# Nanobody mutations at the interface with an Asticcacaulis DUF3144 domain-containing protein

Target sequence: MAELTDHRFNELMIEHIELANGHLKEANAGQAGAALMHAAARFNAFVSSTQFVGGRVMLQSKDAHIDHYVNLYRQYLEGHYEEYAQNFAEYGRPNLGIPK

Starting nanobody, numbered sequentially along the chain: QVQLVESGGGVVQAGGSLRLSCAASGSGFRLKDMAWYRQAPGNVRRLVAAISASGGTTNYEDSVRGRFTISRDNAENTVSLQMNSLKPEDTAIYYCNVHYIEKGSYDLKSSWGQGTQVTVSS

The predicted pose of the binder on its target:
């Protein structure tokens, strides 16, 4: 199976964002973002589990697999965070009702 | 919302050329990466060509590499697909897809054109 192009990968990402935006009808932006992060963690644990023959060996690899996903998320967040900062005046700060 | 207007489709003989164009319009947006897809009868929609927001990176389906060229004009908010040396297997509905940032939310969003028919006769 051929790997996804950047464009097709971005389309998949946009579909997830659209779902999270839909949740803003009933939740604030912070809650919608937390739900998305929780879902990603759940799915990532499932993906990791497919690489082992049993739970004992899976636990032995826990730190390596967790570090992999945390580092990947850090890279994504850094890129997007910098984009918002670099375009701050243009993007503005819409009131999304985010609790702290 | 960004609206897309596709043009340039039609019927052409094998070996011929067509140029598809897709113009984006709307209020308060900035285009990012863009692409052309196609869908032949009974098949899924497949990527044909993609171009990065800057225009510096392009990607092509293997079957069209060397024959098709994707380009963009950021001043006119358009993406185009120059299709040369057309073959009957290029017959499909061609769809423009753009990713964009919408003013107010600054989310990355996606919009699709309605499609334009390309028919290549032998």

All structures and binding outcomes here are computed predictions of the interface, untested by experiment.

## CDR3 and CDR1 along the target's helices

The first mutant has phenylalanine in place of His99 and isoleucine in place of Leu108, both in CDR3, and its predicted binding is weaker than that of the starting nanobody, the initial template. In the template, both residues rest against target Ile14, and His99 also hydrogen-bonds to target Glu11. Phenylalanine cannot form that bond, a possible cause, but the mutant yields no reliable complex to inspect.

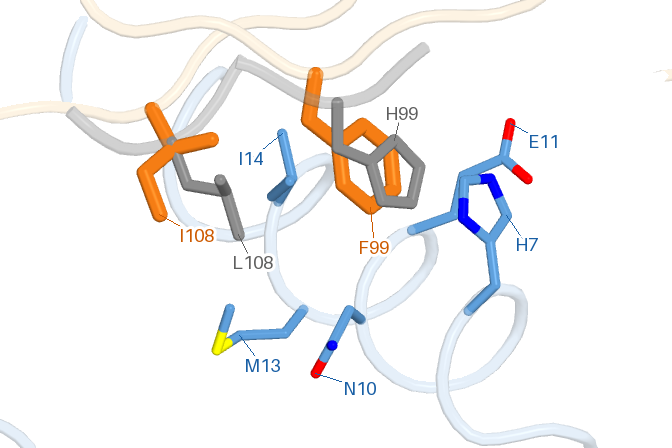
Phenylalanine in place of His99 and isoleucine in place of Leu108 (old side chains gray, new orange), with target His7, Asn10, Glu11 and Ile14 in blue. In every panel, a dashed line is a polar contact in that particular model; some don't hold up in repeat predictions, and the text doesn't count them.

With tyrosine in place of Asp33 in CDR1 and asparagine in place of Asp107 in CDR3, predicted binding is weaker. The aspartates hydrogen-bond to target His7 and Asn21, respectively. The mutant's placement is uncertain, leaving the cause unresolved.

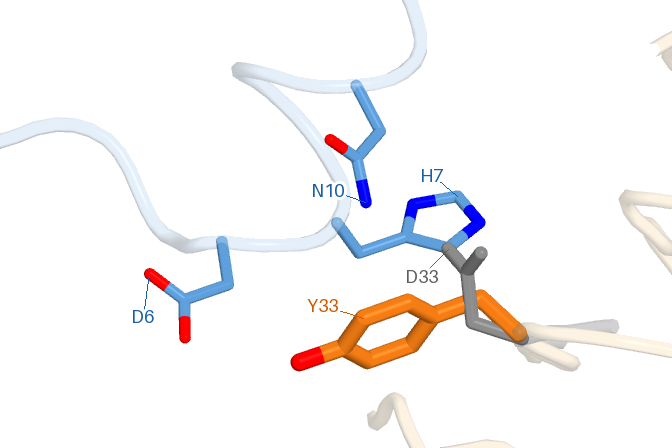
Tyrosine in place of Asp33, near target Asp6, His7 and Asn10.

Lysine in place of Tyr106 and leucine in place of Ser110, both in CDR3, weaken predicted binding. Tyr106 lies against target Glu90 and Tyr91, while Ser110 hydrogen-bonds to target Glu11. Losing the ring or the serine hydroxyl could matter, although the new contacts cannot be assigned reliably.

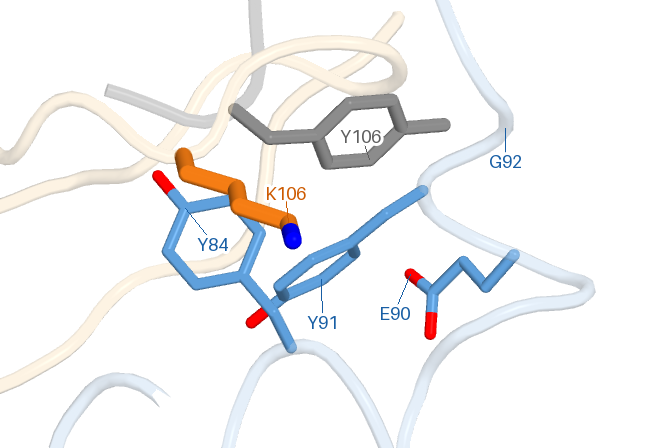
Lysine in place of Tyr106, overlaid on the template's pose beside target Tyr84, Glu90 and Tyr91.

Glycine in place of Asp107 and arginine in place of Ser110 strengthen predicted binding, and this mutant becomes the template. Arg110 forms salt bridges with target Glu11, Glu15 and Glu18, where serine reached only Glu11. Position 107 trades a hydrogen bond to target Asn21 for a backbone bond to target Tyr84, which binder Tyr106 gives up. Both mutations make the loop more positive, which probably suits this acidic helix.

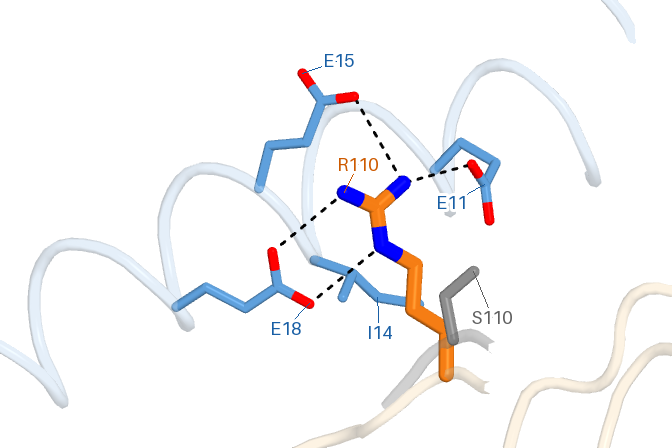
Arginine in place of Ser110, with target Glu11, Ile14, Glu15 and Glu18.

For aspartate in place of Lys32 in CDR1 and proline in place of Tyr106, predicted binding is much weaker. The charge reversal removes a salt bridge to target Glu83. In this template Tyr106 packs against target Leu24 and Ala29 and bonds through its backbone to Asn21, whereas proline merely leans on Asn21. Either loss may contribute.

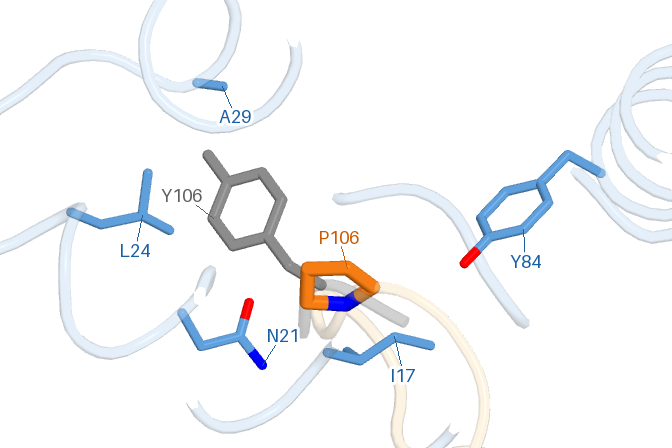
Proline in place of Tyr106, near target Asn21, Leu24 and Ala29.

Arginine in place of Asp33, paired with histidine in place of Tyr106, gives much weaker predicted binding. The mutations remove the aspartate now bonded to target Asn10 and shrink the ring facing target Leu24 and Ala29. No dependable binding mode emerges to show which matters more.

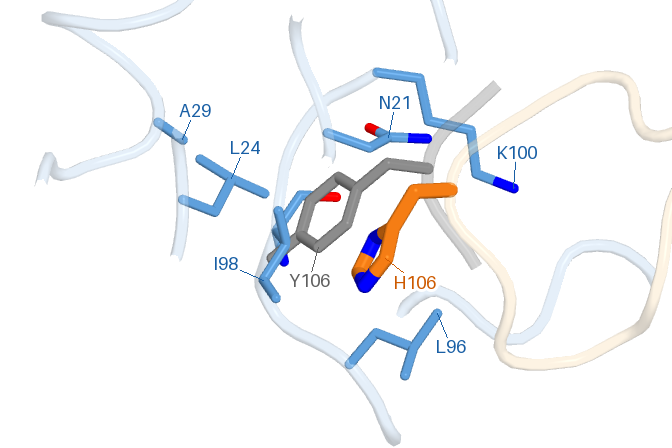
Histidine in place of Tyr106, near target Asn21, Leu24 and Ala29.

## CDR3 around target Ile14

Isoleucine in place of Leu108, on its own, makes predicted binding stronger and is carried forward. Both side chains contact target Ile14, and binder Asn97 loses a hydrogen bond to target Glu11, so the contacts do not explain the gain. The result suggests that Phe99 was the liability in the first mutant, although the template differed.

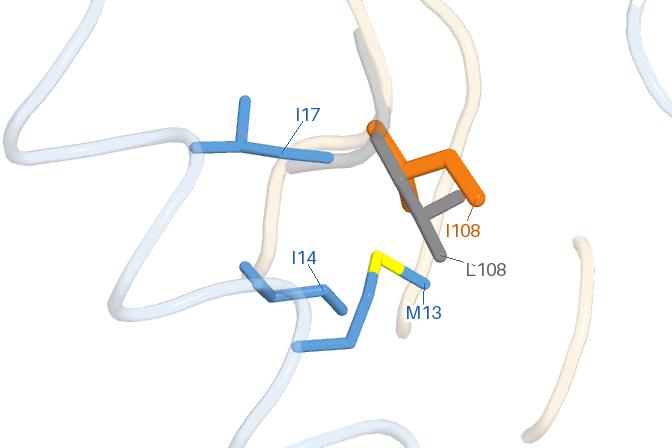
Isoleucine in place of Leu108, beside target Met13, Ile14 and Ile17.

With threonine in place of Ile101 and serine in place of Arg110, predicted binding is much weaker. Thr101 still meets target Tyr91, but Ser110 offers only a hydrogen bond to target Glu11 where arginine bridged the glutamate cluster. Framework Tyr37 also loses hydrogen bonds to target His7 and Arg8. The missing charge is the likelier cause, though it is not isolated.

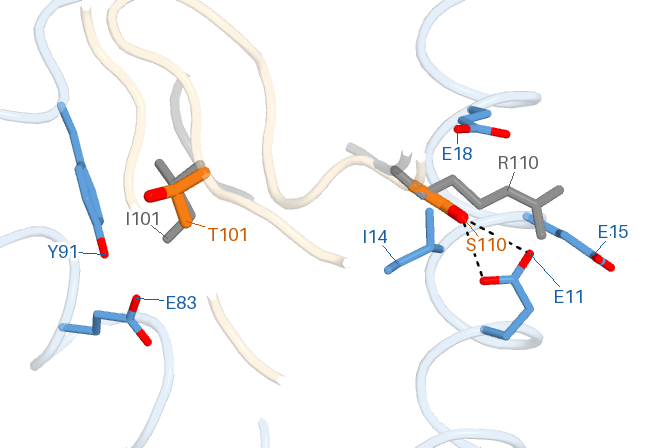
Serine in place of Arg110 and threonine in place of Ile101, with target Glu11, Glu15, Glu18 and Tyr91.

Lysine in place of His99 and valine in place of Lys109 greatly weaken predicted binding. Lys109 only grazes target Ile14, whereas His99 nestles among target His7, Asn10, Glu11 and Ile14. A flexible lysine may fill that site poorly, but the modelled complex is too uncertain to confirm this.

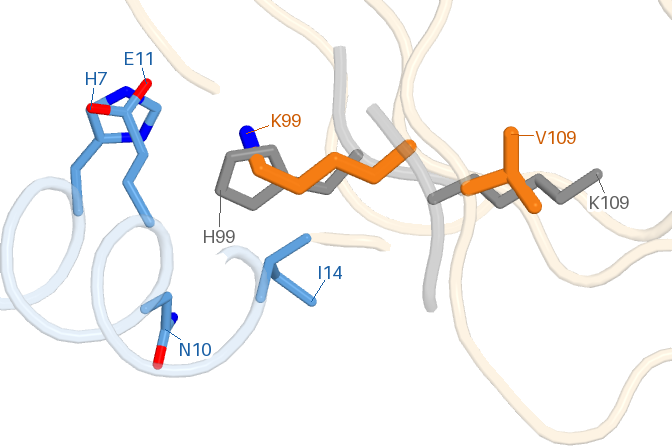
Lysine in place of His99 and valine in place of Lys109, with target His7, Asn10, Glu11 and Ile14.

## CDR1 and CDR2 near the target's N-terminus

A mutant with glycine in place of both Asp33 and the CDR2 residue Asn59 shows stronger predicted binding and becomes the template. Asp33 bonded to target Asn10, and Asn59 rested on target Thr5. The glycines only brush the target, at His7 and the N-terminus, respectively. Lost contacts do not explain an improvement, but removing side chains may let the helix settle more comfortably.

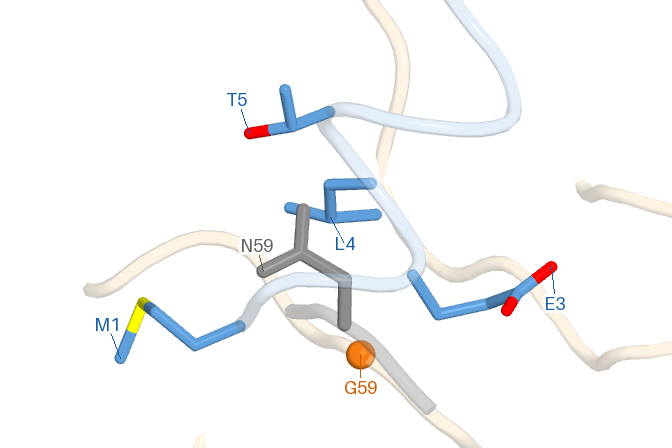
Glycine in place of Asn59, near target Met1, Glu3, Leu4 and Thr5.

Phenylalanine in place of Ser52 and leucine in place of Gly59, both in CDR2, make predicted binding much weaker. Phe52 meets target Asp6 and His7, and Leu59 reaches target Thr5, but the backbone hydrogen bond from position 52 to target Glu3 disappears. The added bulk may displace the start of the helix.

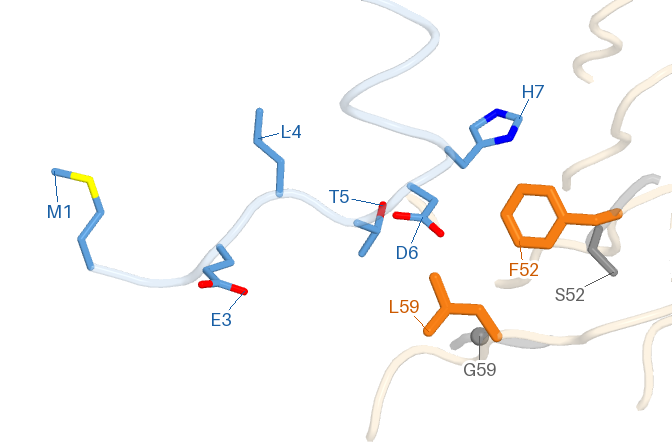
Phenylalanine in place of Ser52 and leucine in place of Gly59, with target Glu3, Thr5, Asp6 and His7.

## From the acidic helix to target Tyr91

When CDR3 carries arginine in place of Glu102 and serine in place of Arg110, predicted binding is weaker. Position 102 hardly reaches target Tyr91 with either side chain, while Ser110 again forfeits the salt bridges. Positive charge apparently needs to sit beside the target's glutamates to help.

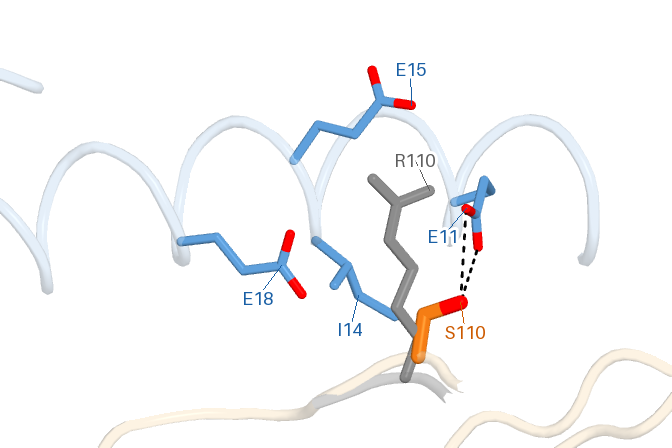
Serine in place of Arg110, with target Glu11, Ile14, Glu15 and Glu18.

Arginine in place of Lys103 and methionine in place of Ile108 give stronger predicted binding, and both CDR3 mutations join the template. Lys103 lay against target Tyr91 and Gly92. Arg103 keeps the Gly92 contact and hydrogen-bonds to the target backbone at Ala89 and Glu90. Met108 extends the hydrophobic contact from target Ile14 to Met13. Either gain could account for the result.

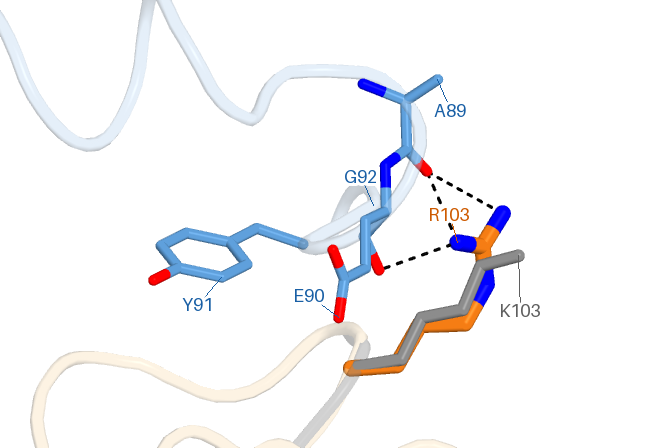
Arginine in place of Lys103, beside target Ala89, Glu90, Tyr91 and Gly92.

Combining lysine in place of Arg30 in CDR1 with isoleucine in place of Gly59 weakens predicted binding. Arg30 forms a hydrogen bond to target Asn87, a salt bridge to Glu90 and a contact with Tyr91. Lysine, despite its like charge, only skims them. Ile59 scarcely meets target Thr5, and binder Ala50 loses contact with target Glu3 and Leu4, possibly through crowding.

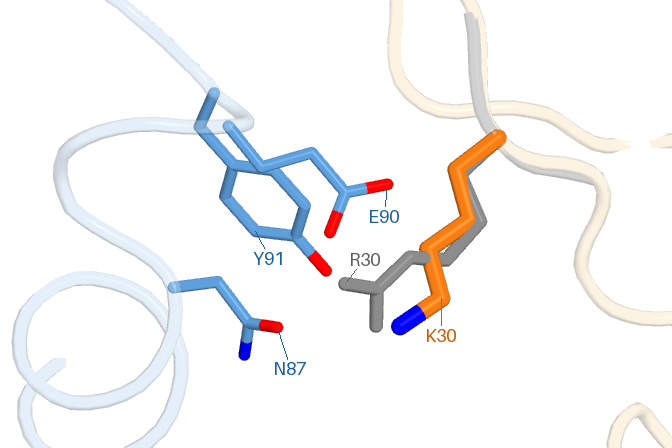
Lysine in place of Arg30, near target Asn87, Glu90 and Tyr91.

With glycine in place of Arg30 and leucine in place of Arg110, predicted binding is much weaker. Gly30 makes no lasting contact. Leu110 rests on target Glu11 and Ile14 and bonds through its backbone to Glu18, but cannot form salt bridges. Binder His99 also loses its bond to target Glu11. Hydrophobic packing seems a poor substitute for these charged contacts.

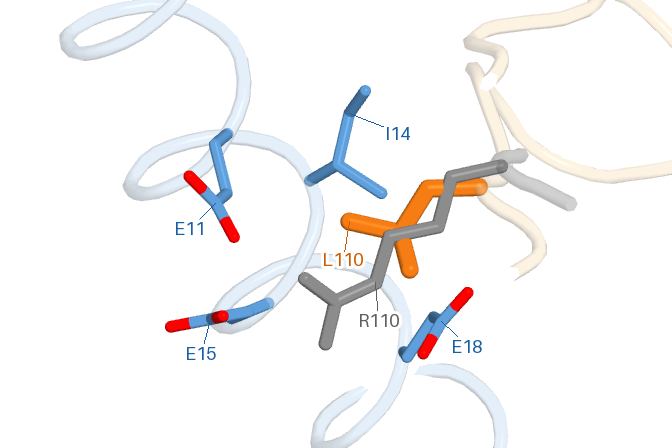
Leucine in place of Arg110, with target Glu11, Ile14, Glu15 and Glu18.

## Around target His7 and Glu11

Asparagine in place of His99 and aspartate in place of Gly107 yield much weaker predicted binding. Asn99 keeps the bond to target Glu11 but loses target His7 and Asn10, suggesting that the ring matters beyond that bond. Asp107 bonds to target Asn21 instead of Tyr84, while binder Tyr106 loses its own bond to Asn21, so the loop's rearrangement may also contribute.

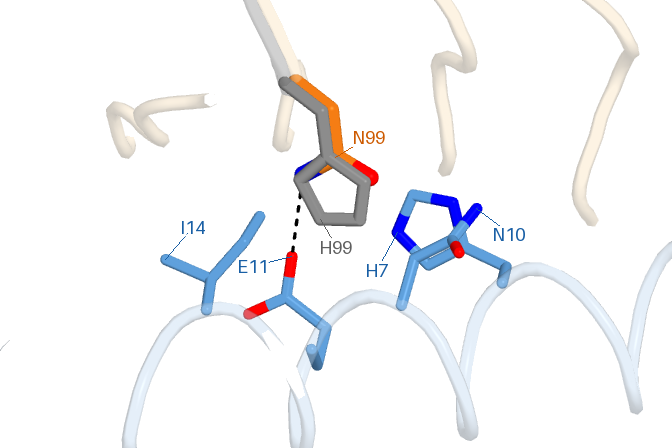
Asparagine in place of His99, among target His7, Asn10, Glu11 and Ile14.

Tyrosine in place of Ser52, together with lysine in place of Asn97 in CDR3, leaves predicted binding much weaker. Tyr52 contacts target Asn10 but gives up the backbone bond to target Glu3. Lys97 gains a salt bridge to target Glu11, yet binder positions 97 and 99 both lose hydrogen bonds to target His7. The larger side chains may disturb how the helix sits.

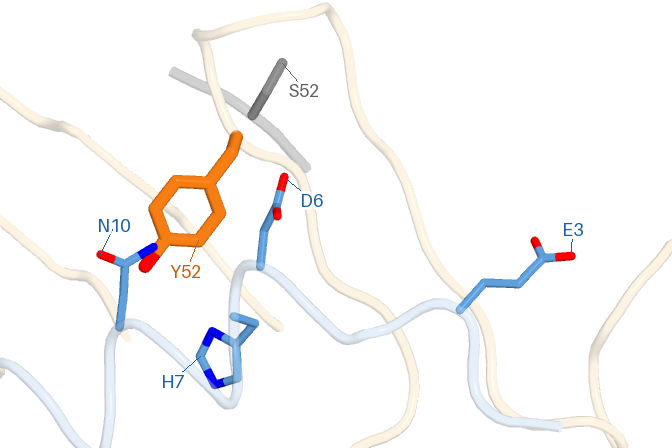
Tyrosine in place of Ser52, near target Glu3, Asp6, His7 and Asn10.

## The whole interface

The best design carries Gly33, Gly59, Arg103, Gly107, Met108 and Arg110, and its predicted binding is much stronger than the starting nanobody's.

Final sequence: QVQLVESGGGVVQAGGSLRLSCAASGSGFRLKGMAWYRQAPGNVRRLVAAISASGGTTGYEDSVRGRFTISRDNAENTVSLQMNSLKPEDTAIYYCNVHYIERGSYGMKRSWGQGTQVTVSS

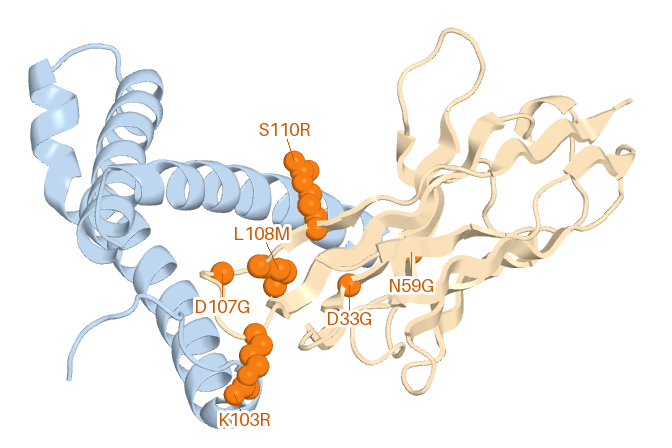
The final complex, with the target pale blue, the binder pale orange and side chains that differ from the start as orange spheres.

Most mutations come in pairs, so individual preferences are inferences. Along the target's first helix, the predictions favor a binder with arginine at 110 facing Glu11, Glu15 and Glu18, histidine at 99 and asparagine at 97 engaging His7, and a hydrophobic residue such as isoleucine or methionine at 108 over Ile14. Near target Glu83 to Tyr91, they favor binder Arg30, Lys32 and Arg103, with glycine at 107 bonding to target Tyr84. Binder Tyr106 suits the nonpolar patch at target Leu24 and Ala29.

The predictions also favor small residues at binder positions 33, 52 and 59. They argue against adding bulk there, replacing the rings at 99 or 106, or removing the positive side chains that pair with the target's glutamates.